# Designing a minibinder against bacterial MsrA

The target is the bacterial peptide methionine sulfoxide reductase MsrA, an enzyme that repairs oxidized methionine residues.

Target sequence: MKKEIVVAGGCFWGVQEYYRRLKGVEETRVGYAQGSLENPNYVQVKRQISGHAECVRIVYDTDQITLEQLFDHLFRIIDPTSLNCQGNDVGTSYRTGIYPACAEDEAIARQFVAERQKDYDRPIVTEVERLVCFYDAEQEHQDYLVRHPQGYCHVDFSVMLPQERKA

The binder is an 80-residue helical miniprotein.

Starting sequence: SRISDIIRRIENGEFANEGNEDLLEEARRKLKRIEDRARFREFMQVIKLLFEVKSIFEEAEIDELAVEVSEEMEEMPRQQ

Co-folded model of the target and the binder:
Amino acid sequence: MKKEIVVAGGCFWGVQEYYRRLKGVEETRVGYAQGSLENPNYVQVKRQISGHAECVRIVYDTDQITLEQLFDHLFRIIDPTSLNCQGNDVGTSYRTGIYPACAEDEAIARQFVAERQKDYDRPIVTEVERLVCFYDAEQEHQDYLVRHPQGYCHVDFSVMLPQERKA
Amino acid sequence: SRISDIIRRIENGEFANEGNEDLLEEARRKLKRIEDRARFREFMQVIKLLFEVKSIFEEAEIDELAVEVSEEMEEMPRQQ
Repeated sequence: MKKEIVVAGGCFWGVQEYYRRLKGVEETRVGYAQGSLENPNYVQVKRQISGHAECVRIVYDTDQITLEQLFDHLFRIIDPTSLNCQGNDVGTSYRTGIYPACAEDEAIARQFVAERQKDYDRPIVTEVERLVCFYDAEQEHQDYLVRHPQGYCHVDFSVMLPQERKA
Repeated sequence: SRISDIIRRIENGEFANEGNEDLLEEARRKLKRIEDRARFREFMQVIKLLFEVKSIFEEAEIDELAVEVSEEMEEMPRQQ
């Protein structure tokens, strides 16, 4: 069965590429979510007043990967205690989050974060909120690291195990 | 460089009109940051700033500069 989840893990170029490589992930789109500005463009989000986070919408096959596994992967590639900053990227648009579309998935996400708190001395600041909106980012941002494979990326791809990667 | 040339043209008022002064000043500040990040070889930050500047020139309807920024992005090194 196919389901969707929206996550924010900092610059969406690296986050998209990580999930694109992951077995069970069938589709990824980068975009802007959770802000009040309708139909934002890239610079409007970078002005940090739109309320949007850079996000990835993930379509996954529940027979191949679980929602909890997708959250585990998110936590491998972010610092979930870092407020509005991942690597060299600073600003509210680079905040971390999990944005489920339904109450059942929201409960799973909240339980996941509560359980992971014991692994950190500082509070986890990754937010869990029901998805309000998602706007696709410009086409030039989609699959950016596929077209530029040696570009900067805050994401350490080596945290993905060989058996977790698509064949 | 293309970036410093664009900065000089903005500072000389080449594209100024009623209503775009704030956009041009925002673009100029980001272009200066591009020069700074490029000096330290922070090319992914340069690319991100170029996307921001391109978006500003599109908002200001300065197609010539939006095209020049696109060309700069295509000419950027793919790795450093």

The site on the target includes W13, Y42, V43, Q44, K46, R47, E140, H141 and Y144 in helices, and C11, N41, N88, D89, Y94, H148, Q150, G151 and Y152 in loops. It offers a mixture of aromatic rings, polar groups and charges of both signs.

Every structure and outcome described here is computed, not measured. Each design is made from the best design so far and compared with it, beginning with the starting sequence, which the prediction cannot place confidently on the target.

## 1. M44H

With M44H, in binder helix 3, predicted affinity rises. The methionine version has no reliable placement, whereas the histidine version settles with H44 against the target's Y152. A flat, fairly rigid imidazole may suit this aromatic neighbor better than a flexible methionine does. The mutation is carried forward.

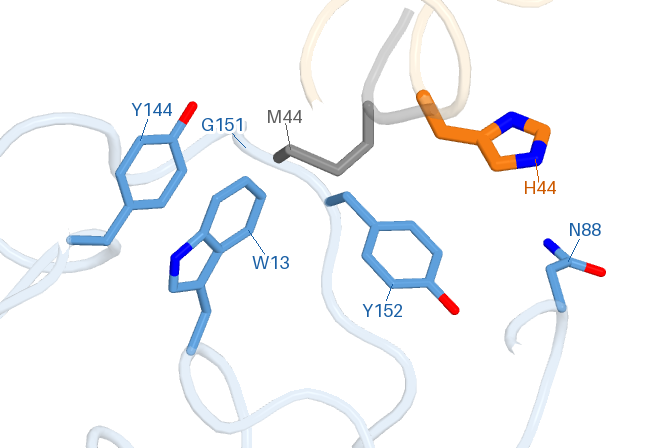
M44H near target W13, N88, Y144, G151 and Y152, with the old side chain in gray, the new one in orange and target residues in blue. Dashes in these pictures mark polar contacts in a single prediction; the text goes by what most predictions agree on, which may be fewer bonds.

## 2. L50A/M73F

L50A in helix 3 and M73F in helix 4 leave predicted affinity about the same. Neither position touches the target consistently, before or after. Elsewhere, the binder's R78 gains a hydrogen bond to target H148, but an added contact need not bring a net benefit. The M44H design remains the best design so far.

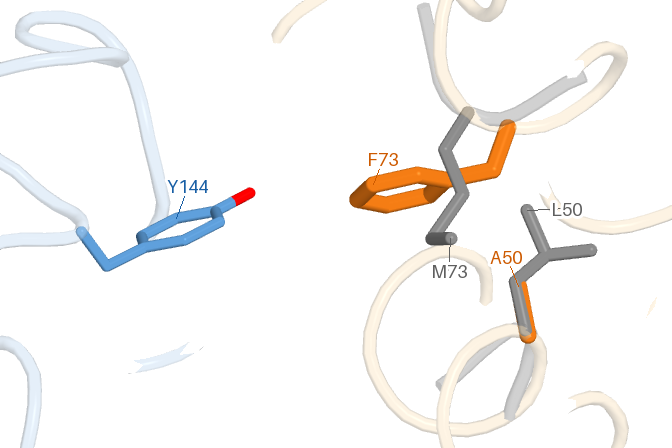
L50A/M73F, shown with target Y144.

## 3. I56V/D63P

The pair I56V/D63P is predicted to boost binding. In helix 3, valine rests against target V43 just as isoleucine does, keeping a hydrophobic contact with a side chain one carbon smaller. Position 63, in helix 4, has no consistent target contact as aspartate or proline.

The valine may fit more neatly, or the proline may constrain the binder's backbone usefully, but this design cannot separate the two effects. Both mutations are kept.

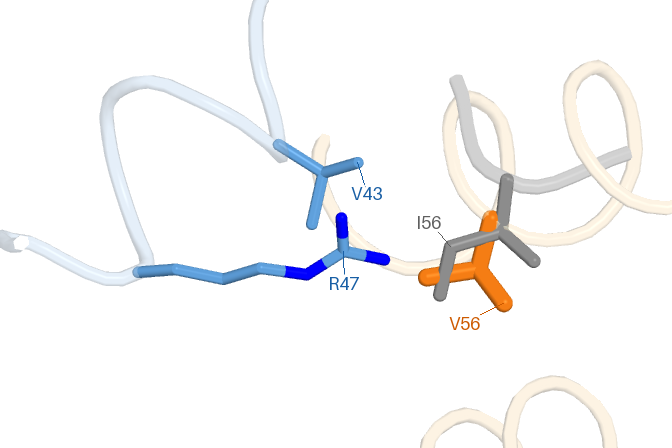
I56V beside target V43 and R47.

## 4. E26Q

Predicted affinity falls sharply with E26Q, in helix 2. The binder's E26 forms a salt bridge with target R47, and with glutamine in its place the complex loses its well-defined arrangement. Glutamine has nearly the same size and can still form hydrogen bonds, so the missing negative charge is the likely cause. E26 stays.

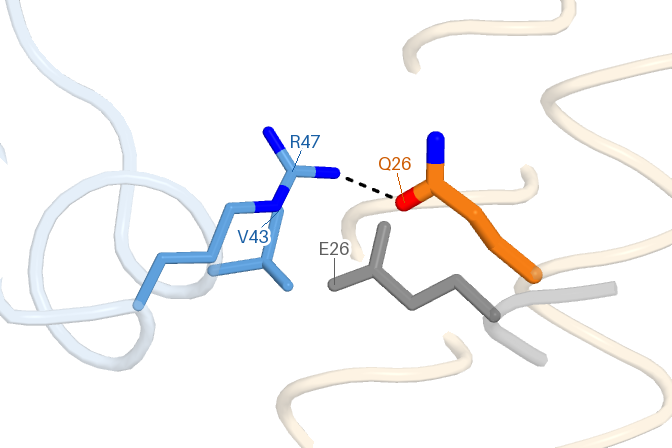
E26Q with target V43 and R47.

## 5. I47T

I47T, in helix 3, is predicted to diminish binding. Both isoleucine and threonine lie against target W13, but the neighboring binder residue K48 loses its contact with target C11. Threonine is smaller and more polar, so it probably covers the indole ring less well: a contact can persist while its quality declines. The mutation is dropped.

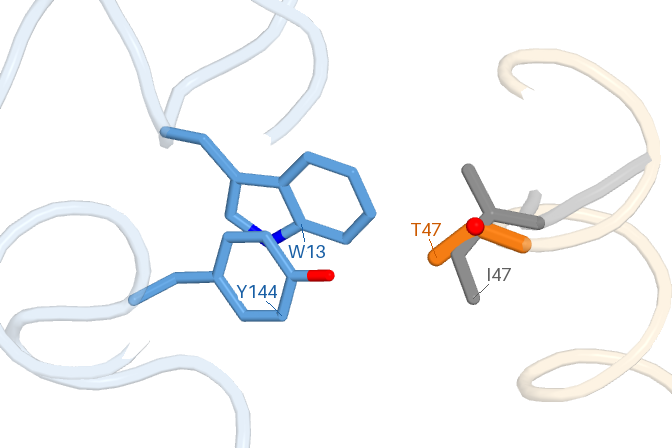
I47T next to target W13 and Y144.

## 6. I3P/R33E

Predicted affinity rises when I3P in helix 1 is combined with R33E in helix 2. Neither position makes a lasting target contact in either version, so the contacts do not explain the gain. Proline is often tolerated near the start of a helix, and replacing arginine with glutamate alters the binder's charge, so an indirect effect of either is possible. Both join the best design so far.

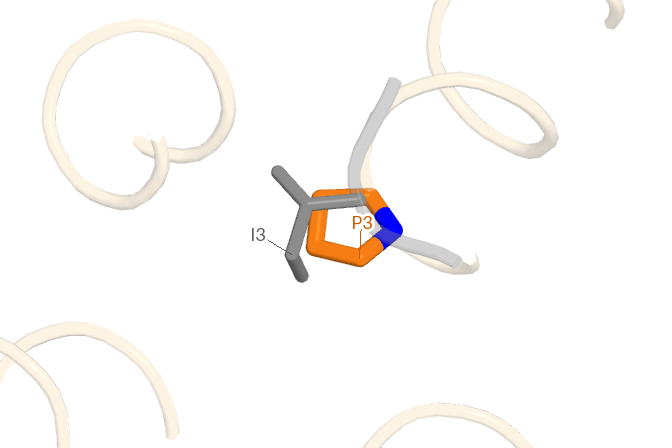
I3P, with no target residue close enough to be drawn.

## 7. I47L/S55G

I47L/S55G, both in helix 3, leaves predicted affinity essentially unchanged. Leucine keeps the contact with target W13 and also reaches target Y144. The binder's S55 sits against target V43 and hydrogen-bonds to its backbone and to target N41, whereas glycine only grazes V43.

Elsewhere, binder Q45 gains a hydrogen bond to target D89, while binder K54 and V56 stop packing against target E140 and V43, respectively. Gains and losses may be cancelling. Set beside I47T, the result suggests that binder position 47 accepts a change of shape more readily than a smaller, polar residue. Neither mutation is kept.

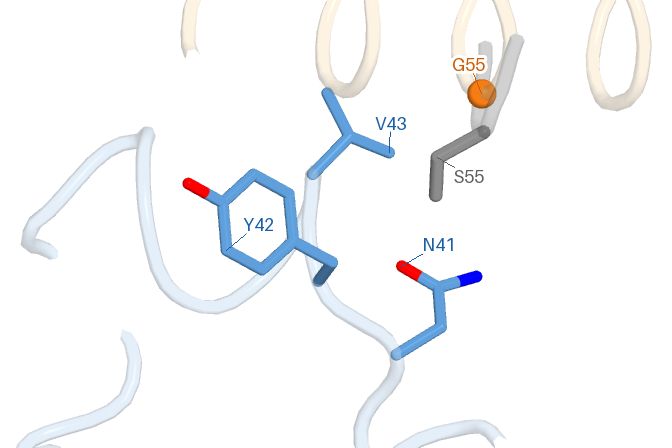
S55G near target N41, Y42 and V43.

## 8. E52D/V56T

E52D/V56T, also in helix 3, is predicted to diminish binding greatly. The binder's E52 lies along target Y42, V43 and K46, and its V56 meets target V43. After the mutations, the binder can no longer be placed with confidence.

Aspartate keeps the charge but shortens the side chain, while threonine keeps the shape of valine but swaps a methyl for a hydroxyl. Either could weaken the nonpolar packing around target V43, and the blame cannot be divided. Both are discarded.

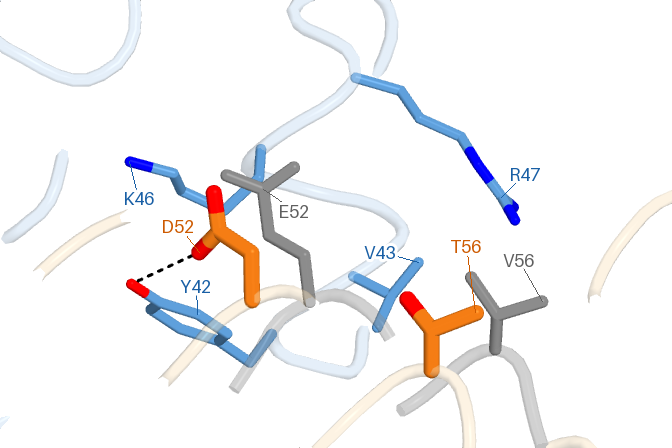
E52D/V56T with target Y42, V43, K46 and R47.

## 9. V46A/M73I/P77V

With V46A in helix 3 and M73I and P77V in helix 4, predicted affinity rises. Binder positions 46 and 73 have no regular target contact before or after. P77 has none either, but V77 packs against target H148. Binder Q45 also gains a hydrogen bond to target D89, while binder K48 loses contact with target Y152.

Valine supplies a nonpolar surface for the histidine ring, and removing proline may let helix 4 form more regularly. That is a plausible account, though no mutation is tested alone. All three are carried forward.

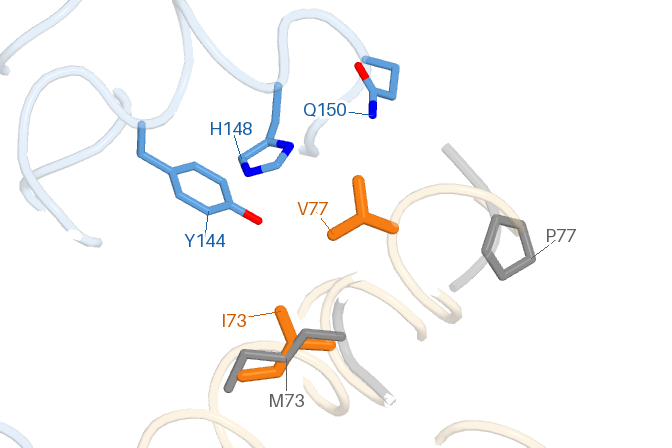
M73I and P77V near target Y144, H148 and Q150, with the old binder laid onto the new pose.

## 10. E26T/V56Q/E59H

Predicted affinity falls steeply for E26T in helix 2 together with V56Q and E59H in helix 3. The binder's E26 and E59 both form salt bridges with target R47, and its V56 touches target V43. The mutant has no dependable binding arrangement.

Both acidic partners of the arginine are gone, and a polar amide replaces a hydrophobic side chain. Given E26Q, losing the charge at position 26 could be enough, so this design says little about the other two positions individually. The best design so far is unchanged.

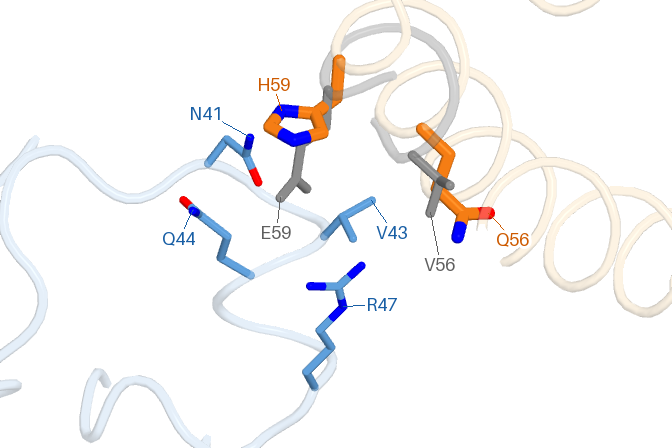
V56Q and E59H with target N41, V43, Q44 and R47.

## 11. E74Y/Q80R

E74Y in helix 4 and Q80R at the binder's C-terminus are predicted to diminish binding substantially. E74 only brushes target H148, and Y74 makes no consistent contact. Q80 lightly touches target Q150, G151 and Y152, while R80 retains only the touch on Q150.

Such marginal contacts do not explain so large a loss. Both mutations make the binder more positive, which might contribute, but the cause is unresolved. Neither is retained.

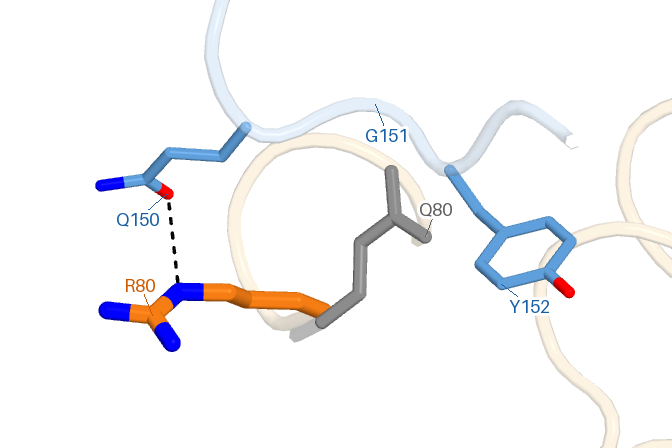
Q80R beside target Q150, G151 and Y152.

## 12. F51K

F51K, in helix 3, causes predicted affinity to fall dramatically. The binder's F51 nestles among target W13, Y42, E140, H141 and Y144, and with lysine the prediction finds no convincing placement.

This largely aromatic pocket suits a broad hydrophobic ring. Lysine probably fills it poorly and pays a price for burying its charge, even with target E140 nearby. F51 is retained.

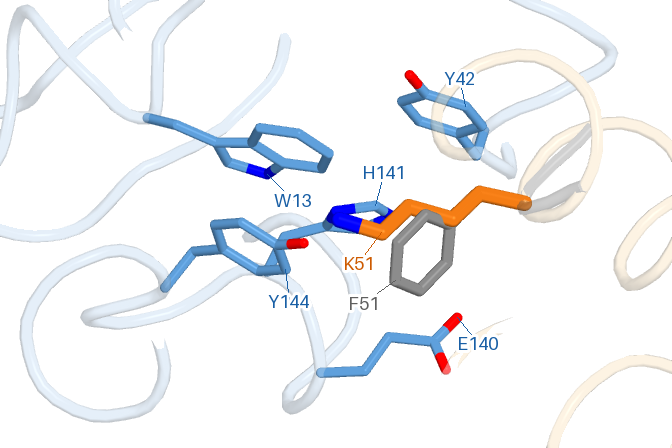
F51K among target W13, Y42, E140, H141 and Y144, with the variant laid onto the earlier design's pose.

## 13. K48G/V56I

The helix 3 pair K48G/V56I is predicted to diminish binding severely. The binder's K48 runs along target C11 and W13 and forms a salt bridge with target D89, whereas glycine merely skims target Y42. Binder Q45 also loses its hydrogen bonds to target D89 and the backbone of target N88. At position 56, isoleucine still contacts target V43.

K48G is the likelier culprit, since it removes both a hydrocarbon chain and a charge, and glycine tends to destabilize helices. However, V56I reverses part of an earlier gain and may contribute. Both are set aside.

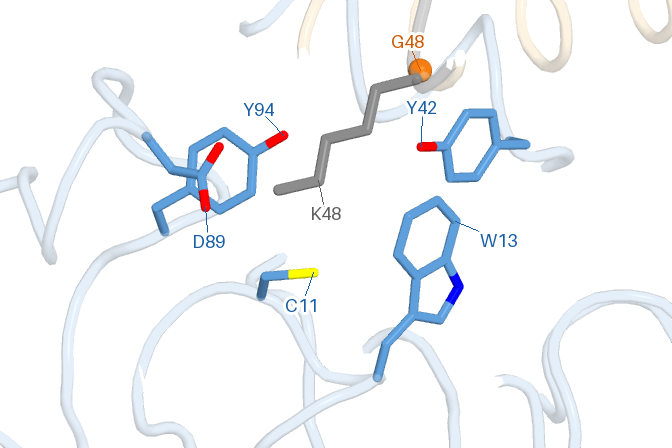
K48G with target C11, W13, Y42, D89 and Y94.

## 14. V77H

Predicted affinity holds roughly level with V77H, in helix 4. Valine contacts target H148; histidine keeps that contact and both packs against and hydrogen-bonds to target Y144. The cost of taking a polar ring out of water may offset these additions. V77 stays in the best design so far.

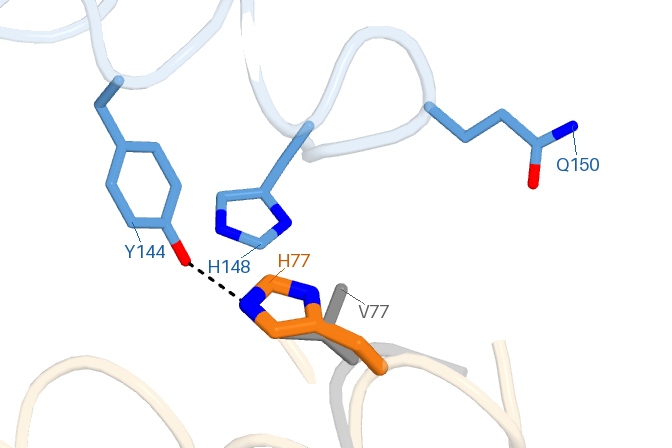
V77H near target Y144, H148 and Q150.

## 15. H44W/F51H/S55N

For H44W/F51H/S55N, all in helix 3, predicted affinity falls a long way. The binder's H44 packs against target W13 and Y152 and hydrogen-bonds to the Y152 backbone. Tryptophan leaves W13, lies against target Y144, Q150, G151 and Y152, and bonds to the Q150 backbone instead.

Binder H51 keeps most of phenylalanine's neighbors but trades packing on target Y144 for hydrogen bonds to target E140 and Y144. Binder N55 keeps serine's interactions with target V43, adding contact with target N41 and a hydrogen bond to the target's Y42 backbone. Binder K54 stops packing against target E140.

The extra hydrogen bonds evidently do not compensate. A polar ring in the aromatic pocket is a plausible liability, in line with F51K, but the other mutations may share responsibility. None is kept.

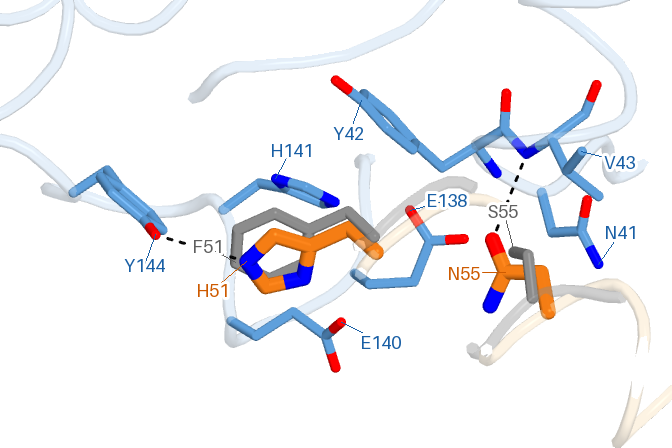
F51H and S55N with target N41, Y42, V43, E138, E140, H141 and Y144.

## What the target wants

The best overall is design 9, which carries I3P/R33E/M44H/V46A/I56V/D63P/M73I/P77V. Its predicted affinity is far above that of the start, and its interface is modelled with confidence.

Final sequence: SRPSDIIRRIENGEFANEGNEDLLEEARRKLKEIEDRARFREFHQAIKLLFEVKSVFEEAEIPELAVEVSEEIEEMVRQQ

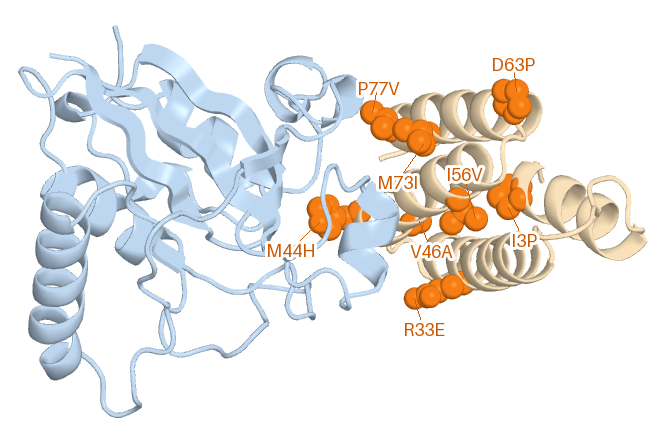
The final complex, with the target in pale blue, the binder in pale orange and side chains that differ from the start as orange spheres.

The predictions favor an interface carried by binder helix 3. At its center, they prefer phenylalanine at 51 in the target's aromatic pocket, a sizeable aliphatic residue at 47 against target W13, and histidine at 44 against target W13 and Y152. Around target V43, the favored design has a long glutamate at 52, a hydrogen-bonding serine at 55 and a small hydrophobic valine at 56, though none is tested alone. In helix 4, valine or histidine at 77 serves against target H148.

Complementary charges surround this core. Binder E26 and E59 pair with target R47, binder K48 with target D89, and binder K54 with target E140, while binder Q45 hydrogen-bonds to target N88 and D89. The evidence for a required charge is clearest at E26.

The predictions disfavor neutralizing E26, putting lysine at 51 or making position 47 small and polar. From combined mutations, they also caution against removing the K48 side chain, shortening E52, making position 51 or 56 polar, and pairing E74Y with Q80R. Above all, they favor preserving hydrophobic fit and charge pairing over simply adding hydrogen bonds.